A phenylalanine in a helix of the DUF167 domain-containing protein from Ferroplasma sp. is the landmark of the site examined here. The starting nanobody reaches it with both CDR2 and CDR3. All structures and binding outcomes that follow come from computation, and none has been measured.

Target sequence: MANYINVHVHRGKSGISPGKEWYDVYTMEPFENNRANRDIINQLSKYFNIDYRSIEIARGPTSRKKVIKIND

Starting nanobody sequence: QVQLQESGGGLVQAGGSLRLSCAASGGTSSIKRMAWFRQAPGKAREFAAGIIVSSGATDYEDSVKGRFTISRDNAKNTMYLQMNSLKPEDTAVYYCAATTGFGRGGYYSPDDFDYWGKGTQVTVSS

Backbone model:
Amino acid sequence: MANYINVHVHRGKSGISPGKEWYDVYTMEPFENNRANRDIINQLSKYFNIDYRSIEIARGPTSRKKVIKIND
Amino acid sequence: QVQLQESGGGLVQAGGSLRLSCAASGGTSSIKRMAWFRQAPGKAREFAAGIIVSSGATDYEDSVKGRFTISRDNAKNTMYLQMNSLKPEDTAVYYCAATTGFGRGGYYSPDDFDYWGKGTQVTVSS
């Protein structure tokens, strides 16, 4: 069964902060050429200790507010 | 279905320590987070400490930080709460809880937890 989480992306030093309705994810990567999205997925993979291939952006690939699907 | 059983509660003097255990059984492979919640007389059930099963990442309510330590033994499917420097304000029924979700934002809300133990009483006397 898939898990869905809400991610709010911020520019800043890499890190994840859990919150009430959103995981706040910070990245220094540019929002071009999928760079920020790849970094966000890598950060989530480390934070949850899960395979990055289980993580995909279900909604908002070009938005700072994203819905992430975790198939683990 | 997941079943949770707490143990280790009791009566202790202020400044003392207790170690709570929560044994999980049944279909535990789907559990993503486990937590301790507590309910003092006349108050709502509130978050005390939580752990993400896959990573071991922990979180604590501010009032217990530095005094309580949550841990988990993956091989035994058992979660622990080491409670040190206990205060009368820590008096409550302590509940073990588990959920199959990471939470939309990662906060530990009772409403997001699917499985609950029966609770164990902790009483701290002055």

Numbering runs sequentially along each chain and follows no antibody convention. The phenylalanine is target Phe48, which CDR2 contacts along with Tyr47 and Asn49. CDR3 forms backbone hydrogen bonds to the target's strand residues Asn3, Asn6 and Tyr23 and its loop residue Gly19, while Lys32 in CDR1 reaches the target's C-terminal Asp72. Every substitution is made in the nanobody and judged against the current lead, initially the starting design.

## Mutant 1: F102Y

F102Y, in CDR3, is predicted to enhance affinity for the target. The original phenylalanine rests against target Asn3, Phe48 and Ile70, and its backbone hydrogen-bonds to Asn3 and Tyr23. Tyrosine keeps all of this and also touches and hydrogen-bonds to Asp72. Its hydroxyl probably suits a position where a hydrophobic patch borders an acidic residue. This mutant becomes the current lead.

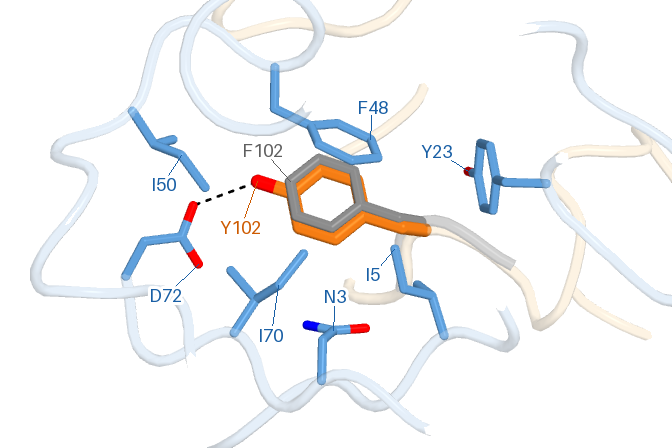
F102Y, with the old side chain in gray, the new one in orange, and target residues including Phe48, Ile70 and Asp72 in blue. Each close-up shows one of several predicted models, with close polar atoms joined by dashes; the description keeps to bonds found in a majority of the models.

## Mutant 2: A57K

Computed affinity improves after A57K, in CDR2. Alanine makes no lasting contact with the target, whereas lysine lies against target Tyr47. The gain plausibly comes from the long hydrocarbon portion of lysine covering part of the aromatic ring. The current lead now carries F102Y and A57K.

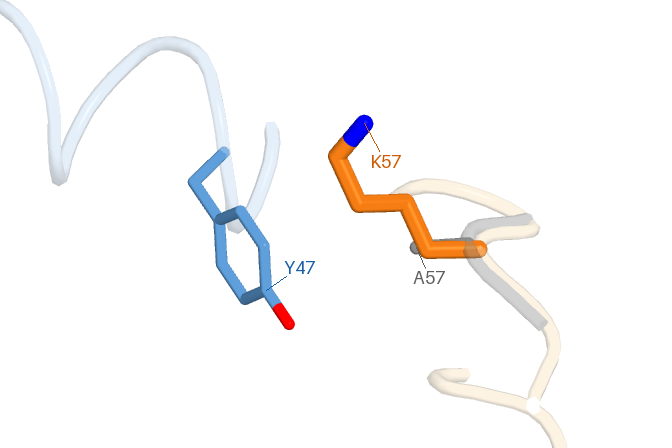
A57K beside target Tyr47.

## Mutant 3: G105Y

Following G105Y, in CDR3, predicted affinity falls sharply. Tyrosine retains the glycine's backbone hydrogen bond with target Gly19 and adds contacts with Lys20, Glu21 and Trp22. However, binder Lys32 loses its hydrogen bond to the Asp72 backbone, suggesting that the ring is accommodated at a cost elsewhere. The lead is unchanged.

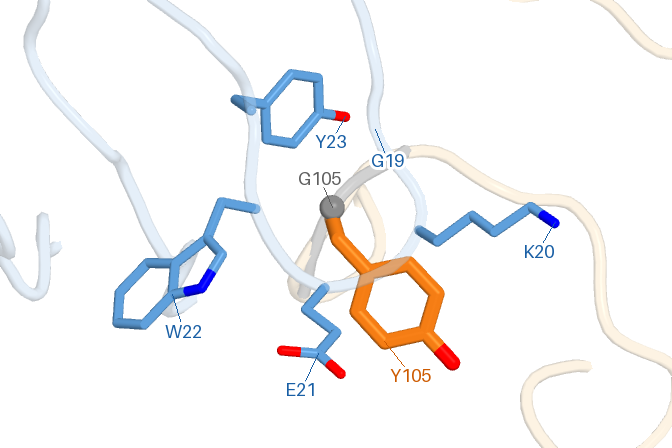
G105Y with target Gly19, Lys20, Glu21, Trp22 and Tyr23.

## Mutant 4: G103L

G103L, also in CDR3, is predicted to reduce affinity greatly. Glycine only grazes target Tyr4, Ile5 and Tyr23, and leucine finds no firmer contact. Binder Arg33 gains a hydrogen bond to Tyr23, but those from Lys32 to the Asp72 backbone and from Thr100 to Asn3 disappear. The loop may need a conformation that glycine adopts more easily, and the substitution is dropped.

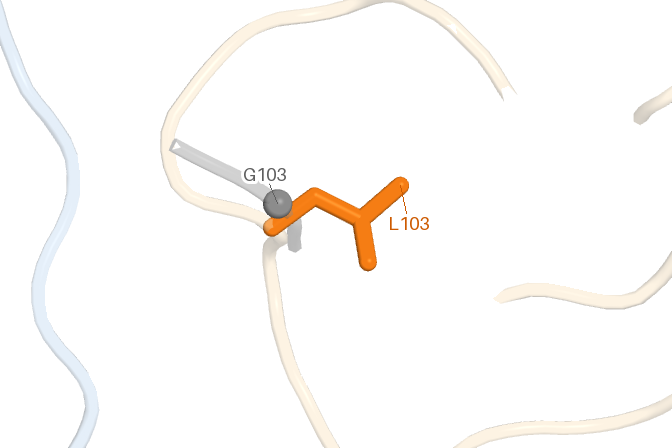
G103L, with no target residue near enough to be drawn.

## Mutant 5: G103N

Modelled affinity is reduced after G103N. Asparagine merely brushes target Ile5, Lys20 and Tyr23. Binder Lys32 and Arg104 gain contacts with Asp72 and Asn6, respectively, but Tyr107 no longer rests against target Pro18 and Gly19. Asparagine tolerates glycine-like backbone angles better than leucine, which may explain its smaller penalty. The lead keeps Gly103.

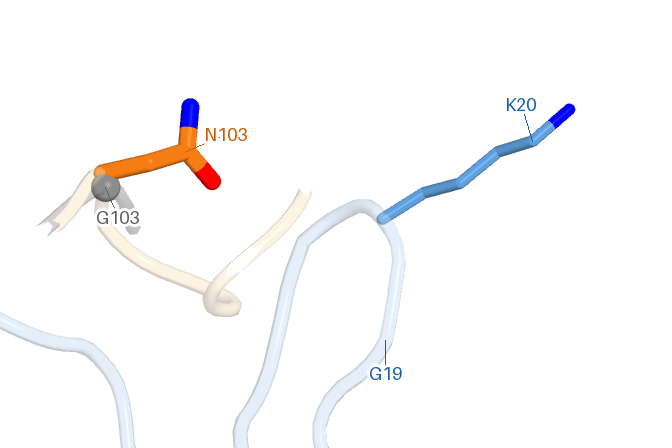
G103N near target Gly19 and Lys20.

## Mutant 6: G106Y

Following G106Y, in CDR3, expected affinity decreases steeply. Glycine lies at the edge of contact with target Pro18, Gly19 and Tyr23. Tyrosine gains a backbone hydrogen bond with Gly19 and leans on Lys20, but binder Tyr107 loses its packing against Gly19. The hydrogen bonds from Lys32 to the Asp72 backbone and from Thr100 to Asn3 also go, so the bulk appears to shift the wider interface. This mutant is set aside.

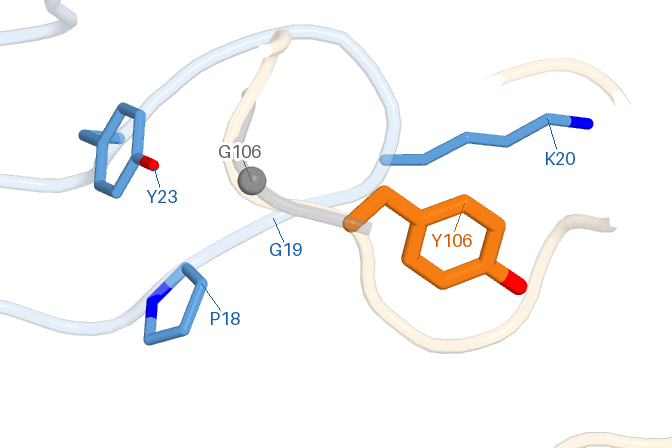
G106Y with target Pro18, Gly19, Lys20 and Tyr23.

## Mutant 7: G106L

G106L is predicted to weaken binding considerably. Leucine settles against target Pro18, which binder Tyr107 ceases to contact, and both Gly105 and Tyr107 lose their backbone hydrogen bonds with Gly19. As with tyrosine, a side chain here seems to compete with its neighbours for the target loop. Gly106 stays.

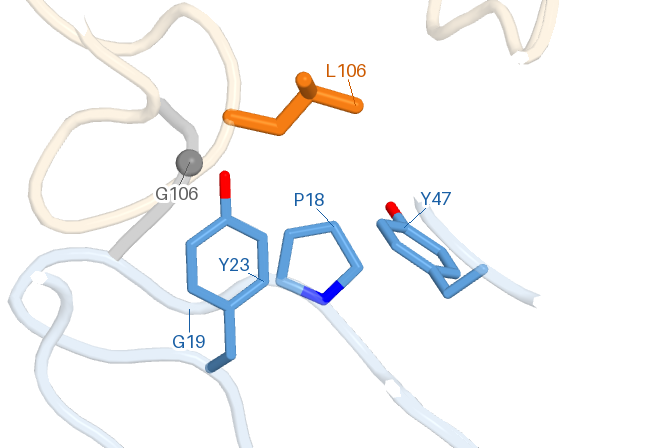
G106L with target Pro18, Gly19, Tyr23 and Tyr47.

## Mutant 8: R104E

Computed affinity is much reduced after R104E, in CDR3. Arginine pairs its backbone with that of target Asn6, but the glutamate mutant cannot be placed reliably on the target, so its contacts are unknown. Repulsion from nearby target Glu21 is one conjecture for the effect of this charge reversal. The lead retains Arg104.

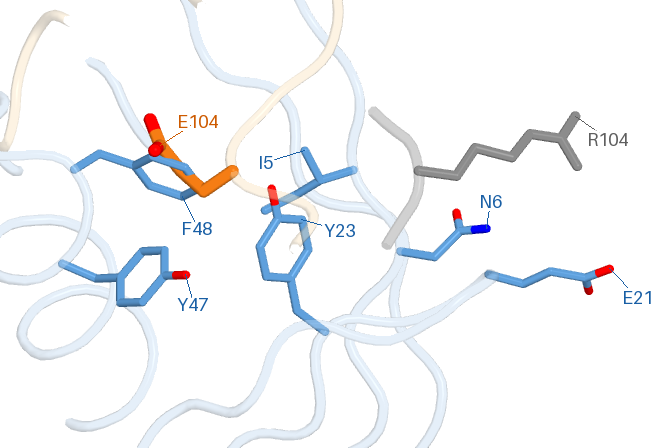
R104E laid onto the earlier design's pose, with target residues including Asn6, Glu21 and Tyr23.

## Mutant 9: S55I

Following S55I, in CDR2, predicted affinity drops markedly. Serine hydrogen-bonds to the backbone of target Tyr47 and sits against Phe48, whereas isoleucine has no hydroxyl and contacts Asn49 instead. Binder Ile52 also loses Phe48, and Ser54 its hydrogen bond to Asn49. A small polar side chain probably lets CDR2 fit closely around the helix end, and serine is kept.

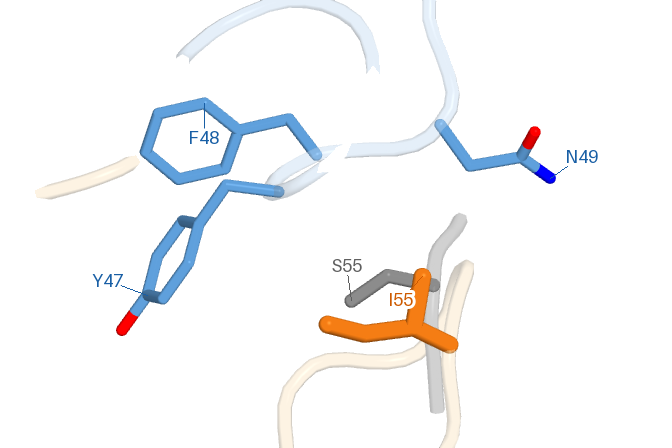
S55I with target Tyr47, Phe48 and Asn49.

## Mutant 10: K32R

K32R, in CDR1, is predicted to leave affinity about the same. Like lysine, arginine forms a salt bridge with target Asp72 and a hydrogen bond to its backbone. It adds some packing against that residue, but the shared positive charge seems to matter more. The lead keeps lysine.

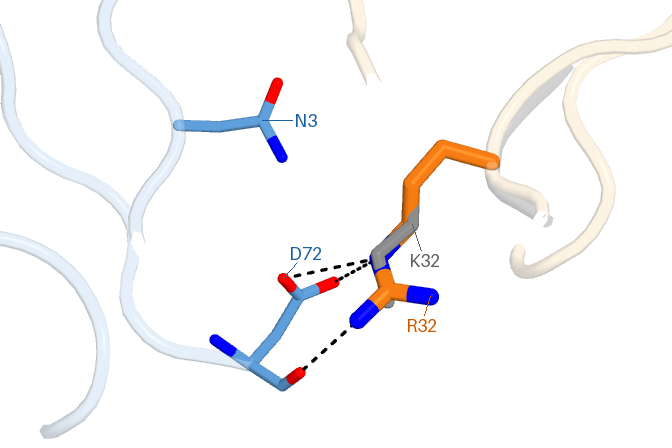
K32R with target Asn3 and Asp72.

## Mutant 11: Y102H

Modelled affinity is far lower after Y102H. Histidine reproduces the tyrosine's contacts, including the hydrogen bond to target Asp72, so these alone do not explain the result. Elsewhere, binder Lys32 loses its salt bridge, Thr100 loses its hydrogen bond to Asn3, and Gly105 exchanges Gly19 for Tyr23 as a partner. The smaller, more polar ring may seat less well against target Phe48 and Ile70. The substitution is not adopted.

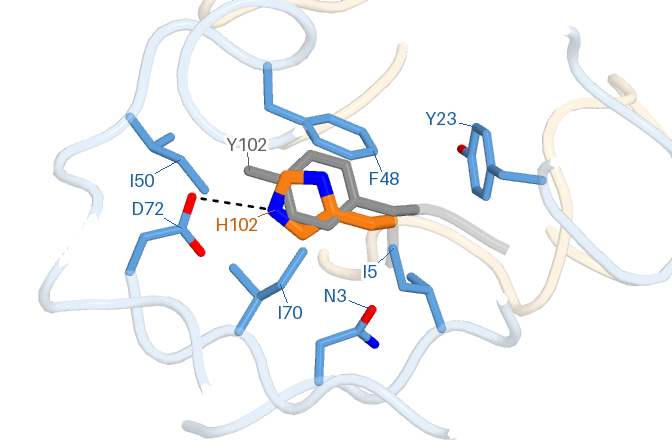
Y102H among target residues including Asn3, Phe48, Ile70 and Asp72.

## Mutant 12: Y107F

Following Y107F, in CDR3, expected affinity decreases greatly. Tyrosine lies along target Pro18, Gly19 and Lys20 and forms a backbone hydrogen bond with Gly19, whereas phenylalanine holds no stable contact. The missing hydroxyl has no identified hydrogen bond to the target, so why its removal detaches the residue is unclear. The lead is unchanged.

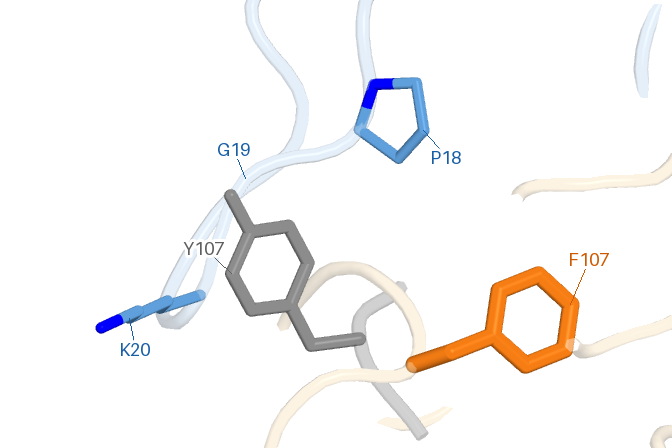
Y107F with target Pro18, Gly19 and Lys20.

## Mutant 13: Y102F

Y102F, which restores the original residue, is predicted to reduce affinity. The ring still meets target Asn3, Phe48 and Ile70, but its contact and hydrogen bond with Asp72 vanish, and binder Ile52 loses Tyr47. This supports a contribution from the hydroxyl with A57K also present. Tyr102 remains.

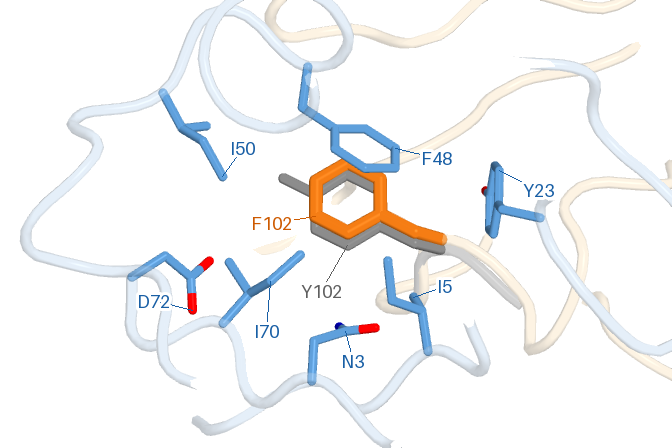
Y102F among target residues including Asn3, Phe48, Ile70 and Asp72.

## Mutant 14: G105R

Computed affinity is reduced after G105R. Arginine replaces the backbone hydrogen bond to target Gly19 with a bond to the Lys20 backbone, and contacts Lys20, Glu21 and Trp22. Binder Arg104 gains packing against Tyr4 and Asn6, but Tyr107 loses Pro18, and Lys32 its bond to the Asp72 backbone. Flexibility may make arginine less disruptive than tyrosine, but the lead keeps glycine.

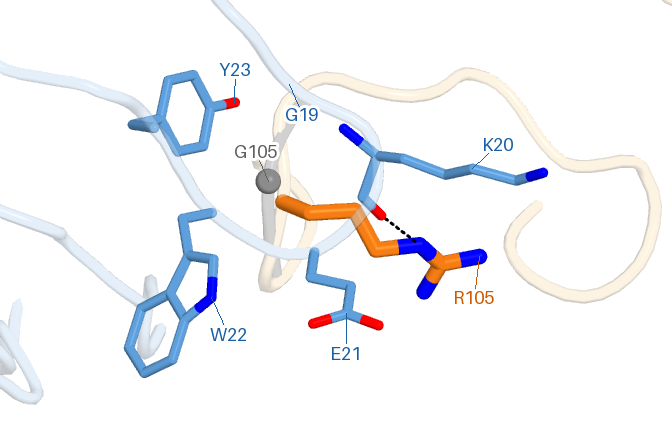
G105R with target Gly19, Lys20, Glu21, Trp22 and Tyr23.

## Mutant 15: G105W

Following G105W, predicted affinity falls heavily. Tryptophan contacts target Lys20, Glu21 and Trp22 and hydrogen-bonds to the Lys20 backbone. However, positions 105 and 107 both lose their backbone bonds with Gly19, and binder Tyr107 leaves Pro18. Every side chain tried here reaches the same target surface while disturbing existing contacts, which suggests that glycine preserves the fit of CDR3. Gly105 is retained.

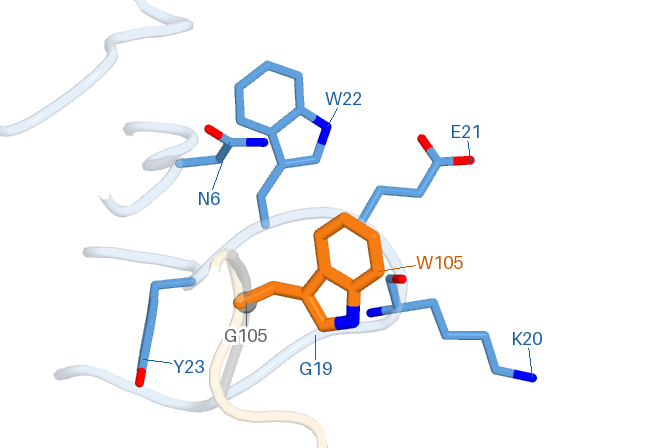
G105W with target residues including Gly19, Lys20, Glu21 and Trp22.

## Mutant 16: Y107L

Y107L is predicted to enhance affinity. Leucine keeps the tyrosine's packing against target Pro18, Gly19 and Lys20, although the backbone hydrogen bond with Gly19 is lost. A compact aliphatic side chain may fit this loop better than a ring, but the contacts alone do not account for the gain. This mutant becomes the current lead.

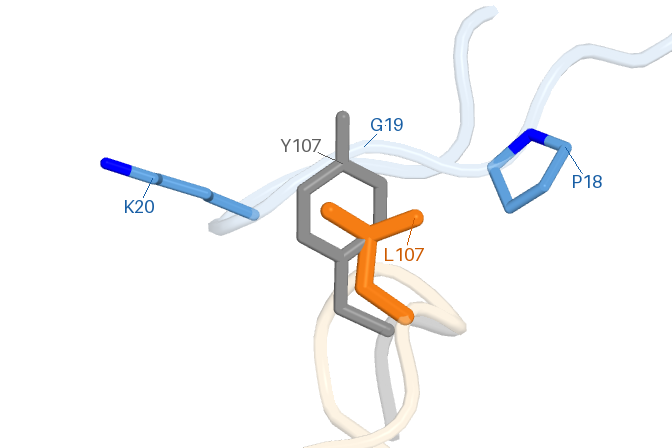
Y107L with target Pro18, Gly19 and Lys20.

## The resulting design

The best design combines F102Y, A57K and Y107L. Its interface is modelled with confidence, and its predicted affinity is far higher than that of the starting nanobody.

Final nanobody sequence: QVQLQESGGGLVQAGGSLRLSCAASGGTSSIKRMAWFRQAPGKAREFAAGIIVSSGKTDYEDSVKGRFTISRDNAKNTMYLQMNSLKPEDTAVYYCAATTGYGRGGLYSPDDFDYWGKGTQVTVSS

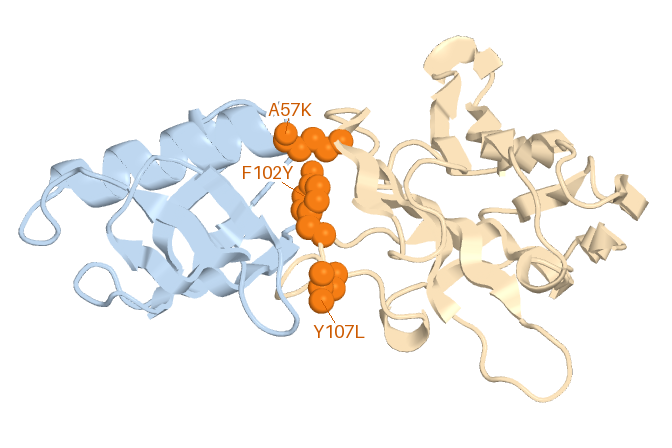
The final complex, with the target in pale blue, the binder in pale orange, and side chains that differ from the start as orange spheres.

## What the target asks of a binder

The predictions favor tyrosine at binder position 102, where the ring meets target Phe48 and Ile70 and the hydroxyl can reach Asp72. That aspartate also pairs with a positive residue at position 32, either lysine or arginine. At the target helix, the favored CDR2 combines Ile52 for packing, Ser54 and Ser55 for hydrogen bonds, and Lys57 against Tyr47. In CDR3, the backbones of Thr100, Tyr102, Arg104 and Gly105 hold the target's strands and Gly19, while leucine at 107 is preferred against Pro18, Gly19 and Lys20.

The predictions disfavor every replacement tried for the glycines at 103, 105 and 106, even those that add contacts. They also argue against glutamate at 104, isoleucine at 55, histidine or phenylalanine at 102, and phenylalanine at 107.